Designing an antibody Fv against a DUF2249 domain-containing protein

The target was a DUF2249 domain-containing protein from Pseudomonadota: MEGSDEILVDARGLAAPEPLERVMDALDTLGPGQTIRLLLHREPFPLYELLAERGYAHATHEDVEGNYVILIRSSHDPTAPPARE

The starting Fv, with heavy and light chains each numbered sequentially: VH: DVQLQESGPSLVKPSQTLSLTCSVTGDTDPFDAWSWIRKFPGNRLEYMGYVWGSGITKYNPSLKSRISITRDTSKNQYYLDLNSVTTEDTATYYCANVNGEYWGQGTLVTVSA VL: DIVLTQSPATLSVTPGNSVSLSCRASQSVSNYLHWYQQKSHESPRLLIKAASKRVSGIPSRFSGSGSGTDFTLSINSVETEDFGMYFCQQLKKSPYTFGGGTKLEIK

In silico complex, binder last:
Amino acid sequence: MEGSDEILVDARGLAAPEPLERVMDALDTLGPGQTIRLLLHREPFPLYELLAERGYAHATHEDVEGNYVILIRSSHDPTAPPARE
Amino acid sequence: DVQLQESGPSLVKPSQTLSLTCSVTGDTDPFDAWSWIRKFPGNRLEYMGYVWGSGITKYNPSLKSRISITRDTSKNQYYLDLNSVTTEDTATYYCANVNGEYWGQGTLVTVSA
Amino acid sequence: DIVLTQSPATLSVTPGNSVSLSCRASQSVSNYLHWYQQKSHESPRLLIKAASKRVSGIPSRFSGSGSGTDFTLSINSVETEDFGMYFCQQLKKSPYTFGGGTKLEIK
């Protein structure tokens, strides 16, 4: 547990339904102060509502290579980093 | 490139089930979910619902008792069933990815006795 | 359901002039709002995603602005191929509803 604030889910190049399953698995393991970093080629709009319904907040940015980076945290965890970058 | 095509009957009788297929080709995003949308006479668009590749669905509550959206990911096909149709269900039916980047050409379905 | 109200219902314009189309949401949709163009006998075409991000291949005369409940699609120097219907759609909360549309027509 010590030393890790981030769970990486790299879903680029995977076929459905595996990427959603991996995100759901990571949510089950998400602890206080942790953030999930999800990497995708396209913005996952329908995922955002799914997260909000389950008590998670997100921030999305596009990196210099054009990938979408979605940072996911519990909406009720004030110790998690802001969901941006 | 991604292409979508709707197929199914153009004429359905009242009280029957309307069944449509959306066939998808090309390289899709792994987080895409696939929606059915219809356009009524008079240019009103109604969002009907969507399905993830995993099978998770969301339906417009106004249609929940009548609508089913399913998929066969091995064929990359997505299906709409709308039960107990009336003339008010006459519309052009589209499939699209939820993000709205790809749309089928639309298929006009007329519900008439 | 989140209701999107588009105004005006019809907008008559002479080619070369600029226009703004309004979409107002019944509750905040953050920036999860798309704009579409639909011409007769065609499928909707995505113009602007996430309120302000122009889709690749869309002419720069199209731009989007706004957040929360008030959104605007602007078309600078309207061209003859721009006439048709314009719809907004929110993607904040399903059902992902559409506005009633604005018809852009030649004056």

All structures here were computed, so every effect on binding is a prediction rather than a measurement.

1. The first candidate combined heavy Trp52Phe in CDR-H2 with light Tyr32Asn in CDR-L1. The tryptophan lay against target Leu20, Pro46 and Leu47, while the tyrosine touched target Phe45 and Tyr48 and hydrogen-bonded to target His58. Predicted binding was reduced, and the starting design remained the incumbent. No reliable bound arrangement emerged, so there were no new contacts to inspect. Shrinking two aromatic residues may have left too much hydrophobic surface uncovered, but neither swap could be blamed individually.

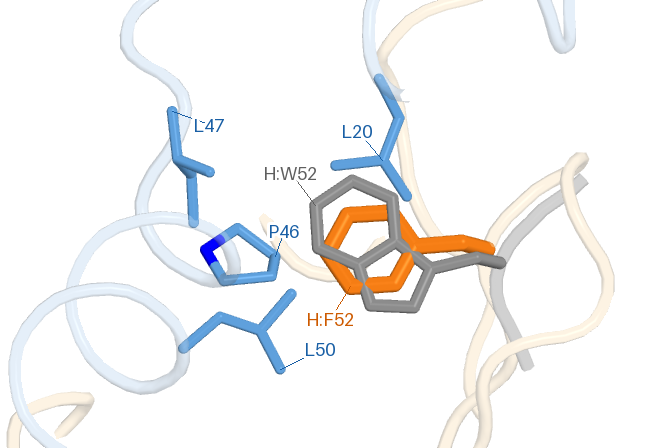
Heavy Trp52Phe, with the old side chain in gray, the new one in orange, and target Leu20, Pro46, Leu47 and Leu50 in blue. Only one of the repeated predictions is pictured each time, with dashes for its possible hydrogen bonds; the discussion ignores those that don't recur across predictions.

2. Next came heavy Asp29Asn in CDR-H1 and heavy Asn99Arg in CDR-H3. The aspartate rested against target Arg42, and the asparagine hydrogen-bonded to the backbone of target Glu43. The pair was predicted to destabilize the complex severely and was dropped. Again the binder could not be placed with confidence. Removing a negative charge and adding a bulky positive one near target Arg42 could plausibly have caused both repulsion and crowding.

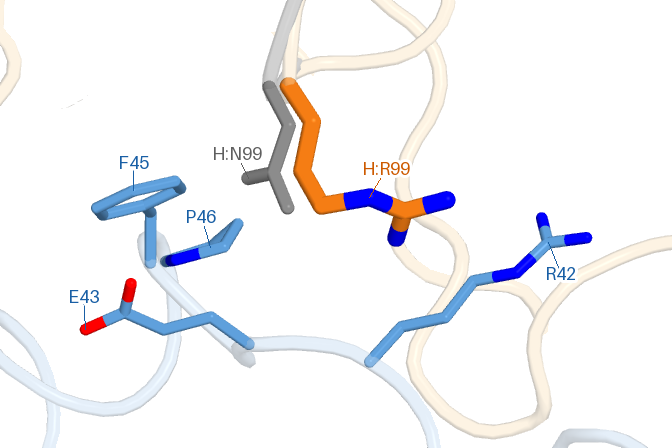
Heavy Asn99Arg beside target Arg42, Glu43, Phe45 and Pro46.

3. Heavy Pro30Gly in CDR-H1 was paired with heavy Lys58Arg in CDR-H2. The proline touched target Pro19, and the lysine formed salt bridges with Glu49 and Glu53 on a target helix. Predicted binding improved, making this candidate the incumbent. Heavy Gly30 formed a backbone-to-backbone hydrogen bond with target Leu14 and heavy Arg58 kept both salt bridges, although heavy Phe31 lost touch with target Leu38. Glycine has the flexibility and amide hydrogen that proline lacks, which may have let the two loops meet, but the arginine could also have contributed.

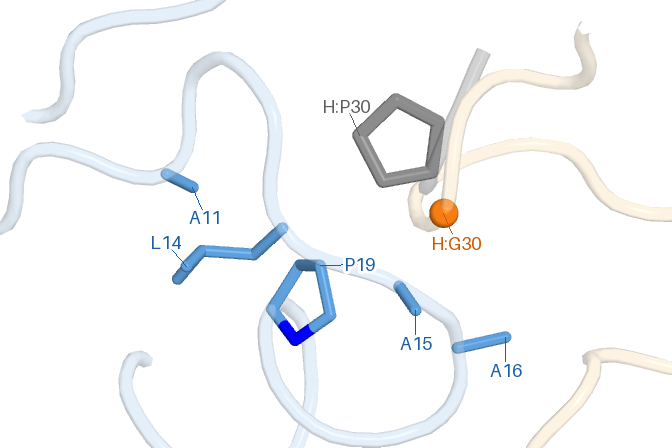
Heavy Pro30Gly near target Leu14, Ala15, Ala16 and Pro19.

4. Heavy Trp52Tyr was tested alone, replacing the indole that covered target Leu20, Pro46 and Leu47. Predicted binding was essentially unchanged, and the incumbent kept its tryptophan. The tyrosine contacted target Leu20, Pro46 and Leu50 and hydrogen-bonded to the backbone of target Leu47. A smaller ring with an added polar contact was apparently a fair trade for the larger one.

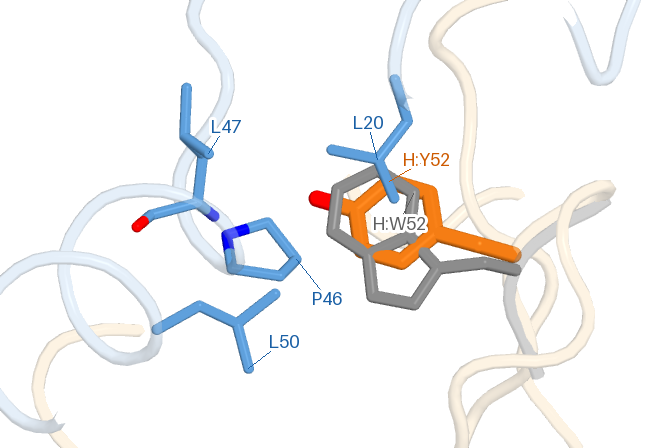
Heavy Trp52Tyr among target Leu20, Pro46, Leu47 and Leu50.

5. Light Tyr96Gly changed a CDR-L3 residue that leaned on target Pro46 and hydrogen-bonded to target Glu49. The swap was predicted to destabilize the complex and was not kept. Glycine made no lasting target contact, and heavy Arg58 lost its salt bridge to target Glu49. New contacts elsewhere, including heavy Ala33 against target Pro46, did not compensate. The tyrosine probably both filled space beside the helix and helped position the glutamate.

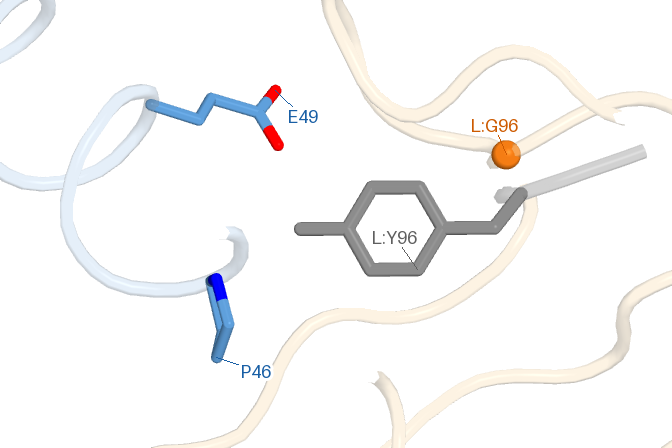
Light Tyr96Gly with target Pro46 and Glu49.

6. This candidate carried heavy Gly53Leu in CDR-H2 and light Asn31Phe in CDR-L1. The glycine only grazed target Ala16 and Pro17, and the asparagine just reached target Glu85. Predicted binding was reduced, so the incumbent stood. The leucine settled against target Ala16 and the phenylalanine against target Arg84, but heavy Gly30 lost its bond to target Leu14 and heavy Tyr50 came away from target Pro46. Together those losses may have outweighed the added packing, though the responsible swap was not isolated.

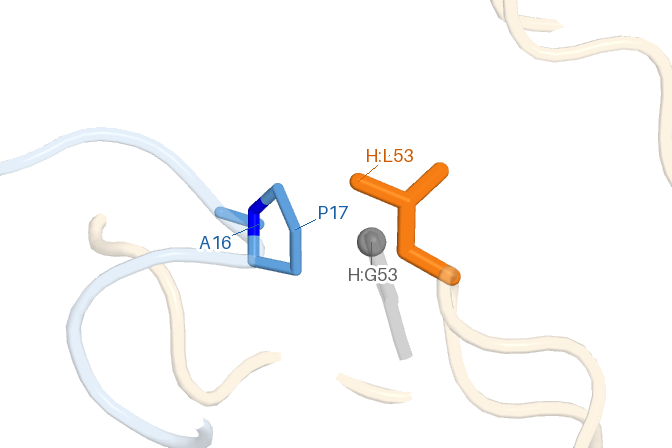
Heavy Gly53Leu next to target Ala16 and Pro17.

7. Heavy Gly53Ser was combined with light Tyr32Phe. The glycine skimmed target Ala16 and Pro17, while the tyrosine's ring met target Phe45 and Tyr48 and its hydroxyl bonded to target His58. Together the swaps reduced predicted binding, and neither was retained. Serine stayed as marginal as glycine, phenylalanine kept the ring contacts without the hydrogen bond, and heavy Phe31 regained target Leu38. The missing bond was the visible loss, but serine also restricts the backbone, and the contacts did not settle the cause.

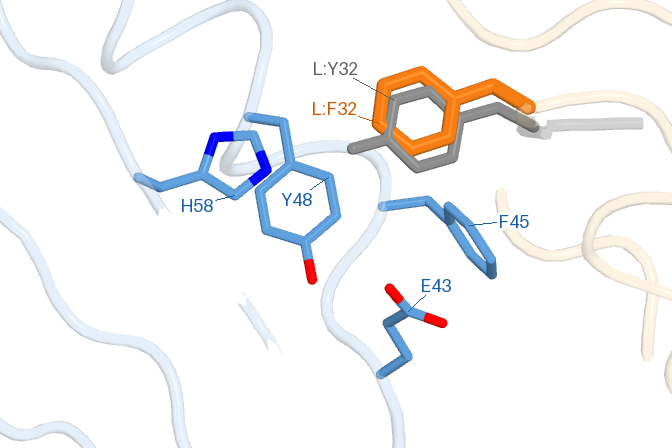
Light Tyr32Phe with target Glu43, Phe45, Tyr48 and His58.

8. Heavy Phe31Leu in CDR-H1 came with light His34Tyr in CDR-L1. The phenylalanine sat among target Pro19, Leu20, Val23, Leu40, Pro44 and Leu47, and the histidine touched target Phe45. Predicted binding stayed about level, leaving the incumbent in place. Leucine reached only target Pro19, Leu20 and Leu40, while tyrosine kept the Phe45 contact. Heavy Asp29 gained a hydrogen bond to the backbone of target Gly13 and a contact with target His41, and heavy Val98 shifted from target Pro46 to Phe45. Either these adjustments offset the lost packing, or the hydrophobic patch did not need a full aromatic ring.

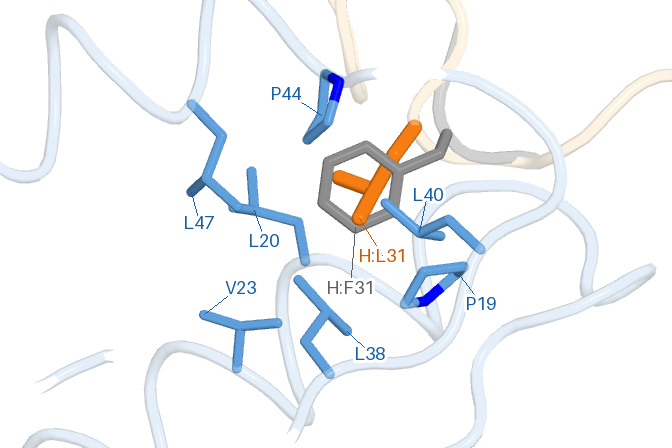
Heavy Phe31Leu amid target Pro19, Leu20, Val23, Leu40, Pro44 and Leu47.

9. The next swaps were heavy Arg58Leu and, in CDR-L3, light Lys92Asn. The arginine paired with target Glu49 and Glu53, whereas the lysine only brushed Glu49. This combination was predicted to destabilize the complex and was set aside. Leucine found no stable partner and asparagine remained peripheral, although light Ser94 gained a hydrogen bond to target Glu49. The lost salt bridges were the likeliest cause, but both swaps removed positive charge facing an acidic stretch of helix.

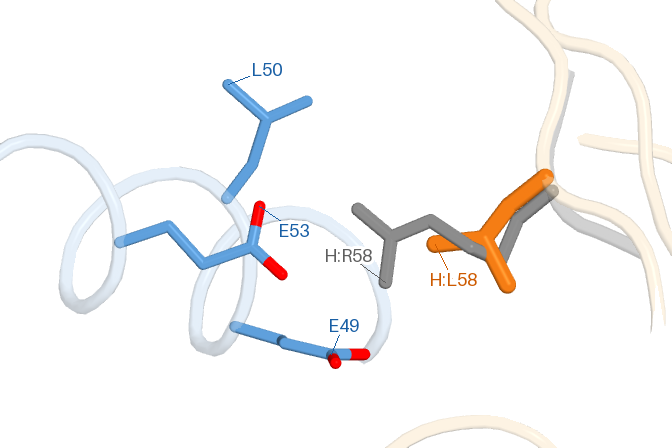
Heavy Arg58Leu opposite target Glu49, Leu50 and Glu53.

10. Heavy Glu101Asp in CDR-H3 accompanied light Tyr32Val. The glutamate formed a salt bridge with target Arg42, and the tyrosine engaged target Phe45, Tyr48 and His58. There was no appreciable change in predicted binding, and the incumbent stayed. Aspartate preserved the salt bridge, while valine touched only target Phe45. Unless the aspartate masked a loss, the contacts with target Tyr48 and His58 were dispensable, which argued against blaming candidate 7 on the missing hydroxyl alone.

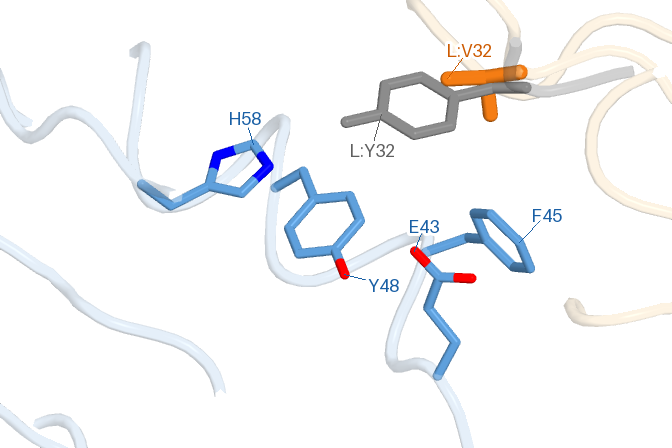
Light Tyr32Val alongside target Glu43, Phe45, Tyr48 and His58.

11. Light Lys49Val, in the framework, was tried with light Tyr96Ser. The lysine made glancing contact with target Tyr68, and the tyrosine touched target Pro46 and bonded to target Glu49. Predicted binding was reduced, and both swaps were discarded. Valine picked up target Phe45, but serine made no persistent contact, and target Glu49 found new contacts with heavy Tyr50 and light Ser94. Given candidate 5, losing the tyrosine was the more probable cause, though a cost from the framework swap could not be excluded.

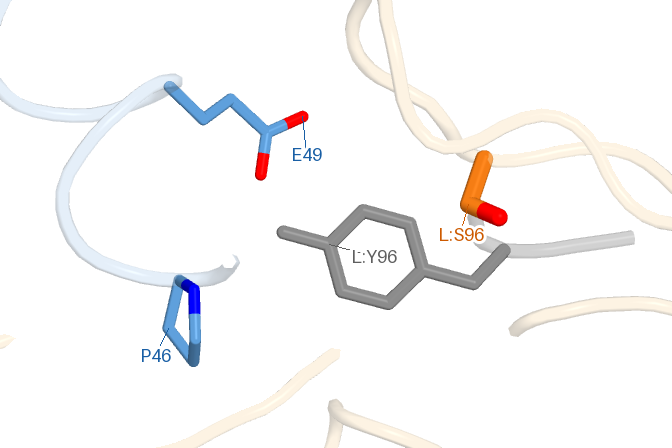
Light Tyr96Ser near target Pro46 and Glu49.

12. Heavy Ile56Pro altered a CDR-H2 residue that scarcely reached target Leu20. Predicted binding was effectively unchanged, so the isoleucine stayed. Proline had no consistent contact with the target, while nearby heavy Ser54 came to rest on target Pro17. The position seemed to contribute little directly and to tolerate a more rigid backbone.

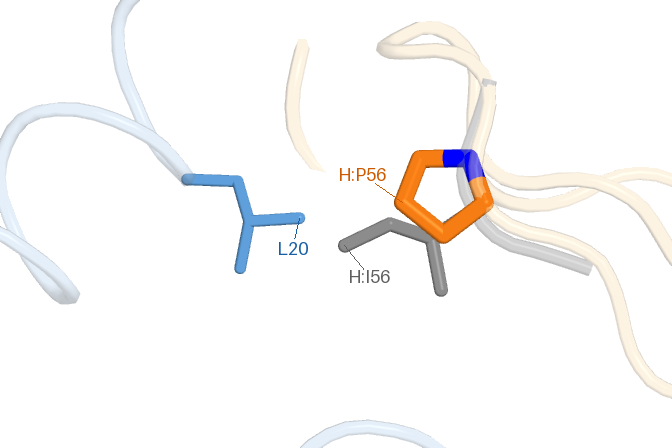
Heavy Ile56Pro with target Leu20.

13. Heavy Phe31Met was joined by light Ser30Met in CDR-L1. The phenylalanine occupied the patch formed by target Pro19, Leu20, Val23, Leu40, Pro44 and Leu47, and the serine lightly touched target Glu85. The pair was predicted to stabilize the complex, and the candidate became the incumbent. Heavy Met31 retained target Pro19, Leu20, Leu40 and Leu47, while light Met30 lay along Arg84 and Glu85 at the target's C-terminal end. A flexible methionine may have fitted the patch comfortably, or the longer light-chain residue may have buried useful surface. Neither was tested alone.

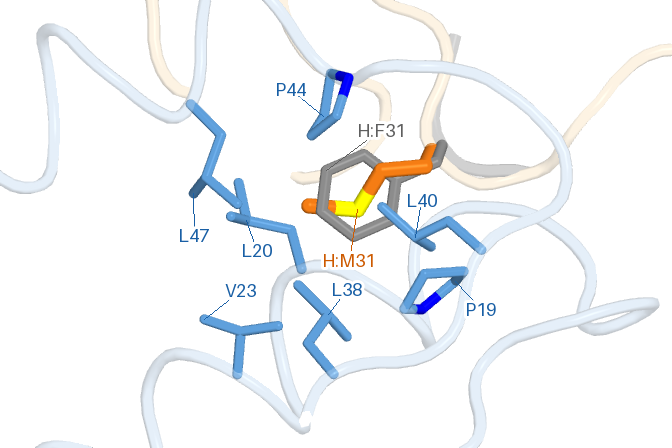
Heavy Phe31Met among target Pro19, Leu20, Val23, Leu40, Pro44 and Leu47.

14. Heavy Ser54Leu replaced a CDR-H2 serine that had only faint contact with target Pro17 and Leu20. Predicted binding improved, and the swap was carried into a new incumbent. Leucine nestled against target Pro17, Leu20 and Glu21. Heavy Met31 added target Pro44, heavy Trp52 added target Leu50, and light Tyr96 packed against target Glu49, although heavy Arg58 lost its bridge to that glutamate. As the only swap, the leucine earned the credit, probably by extending the hydrophobic cover around target Leu20.

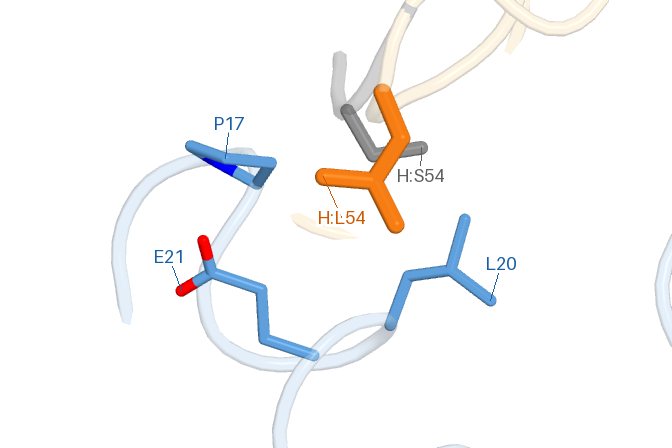
Heavy Ser54Leu beside target Pro17, Leu20 and Glu21.

15. Heavy Gly53Tyr put a ring where glycine had just skirted target Pro17 and Leu20. Predicted binding was about the same, and the swap was not adopted. Tyrosine lay against target Ala16 and Pro17, but heavy Gly30 lost its bond to target Leu14, heavy Trp52 lost target Leu50, and heavy Leu54 lost target Pro17. As in candidate 6, bulk here seemed to gain local packing at the expense of other contacts, this time roughly breaking even.

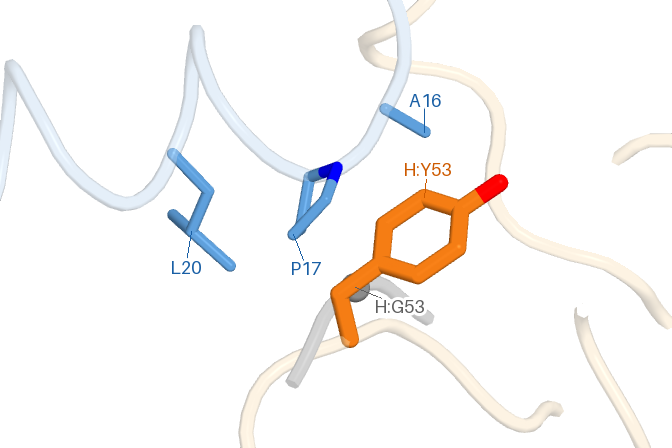
Heavy Gly53Tyr near target Ala16, Pro17 and Leu20.

The best design overall was candidate 14, carrying heavy Pro30Gly, Phe31Met, Ser54Leu and Lys58Arg together with light Ser30Met. Its interface was modeled with confidence, and its predicted binding was greatly improved over the start.

Its sequence: VH: DVQLQESGPSLVKPSQTLSLTCSVTGDTDGMDAWSWIRKFPGNRLEYMGYVWGLGITRYNPSLKSRISITRDTSKNQYYLDLNSVTTEDTATYYCANVNGEYWGQGTLVTVSA VL: DIVLTQSPATLSVTPGNSVSLSCRASQSVMNYLHWYQQKSHESPRLLIKAASKRVSGIPSRFSGSGSGTDFTLSINSVETEDFGMYFCQQLKKSPYTFGGGTKLEIK

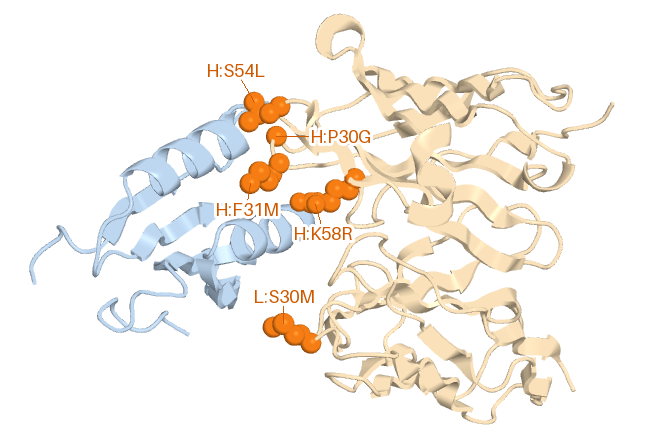
The whole final complex, with the target in pale blue, the binder in pale orange, and side chains that differ from the start as orange spheres.

The predictions favored hydrophobic cover over the target surface around Pro19, Leu20, Pro46 and Leu47. That meant a sizable nonpolar residue such as methionine at heavy 31, tryptophan or tyrosine at heavy 52, and leucine at heavy 54, the only improvement traced to a single swap. Glycine at heavy 30 allowed a backbone bond to target Leu14. Light Tyr32, His34 and Leu91 gathered around target Phe45, and light methionine 30 accompanied a gain without being a firm part of the final interface.

Around that core, the models preferred complementary polar groups: a basic residue at heavy 58 for target Glu53, acidic residues at heavy 32 and 101 for target Arg42, asparagine at heavy 99 for the backbone of target Glu43, and tyrosine at light 96 for target Glu49. They disfavored small residues at light 96 and, judging from paired swaps, shrinking heavy 52 and light 32 together, stripping positive charge near the acidic helix, and especially adding it near target Arg42. Heavy 53 was best left as glycine, since no candidate with a side chain there improved predicted binding.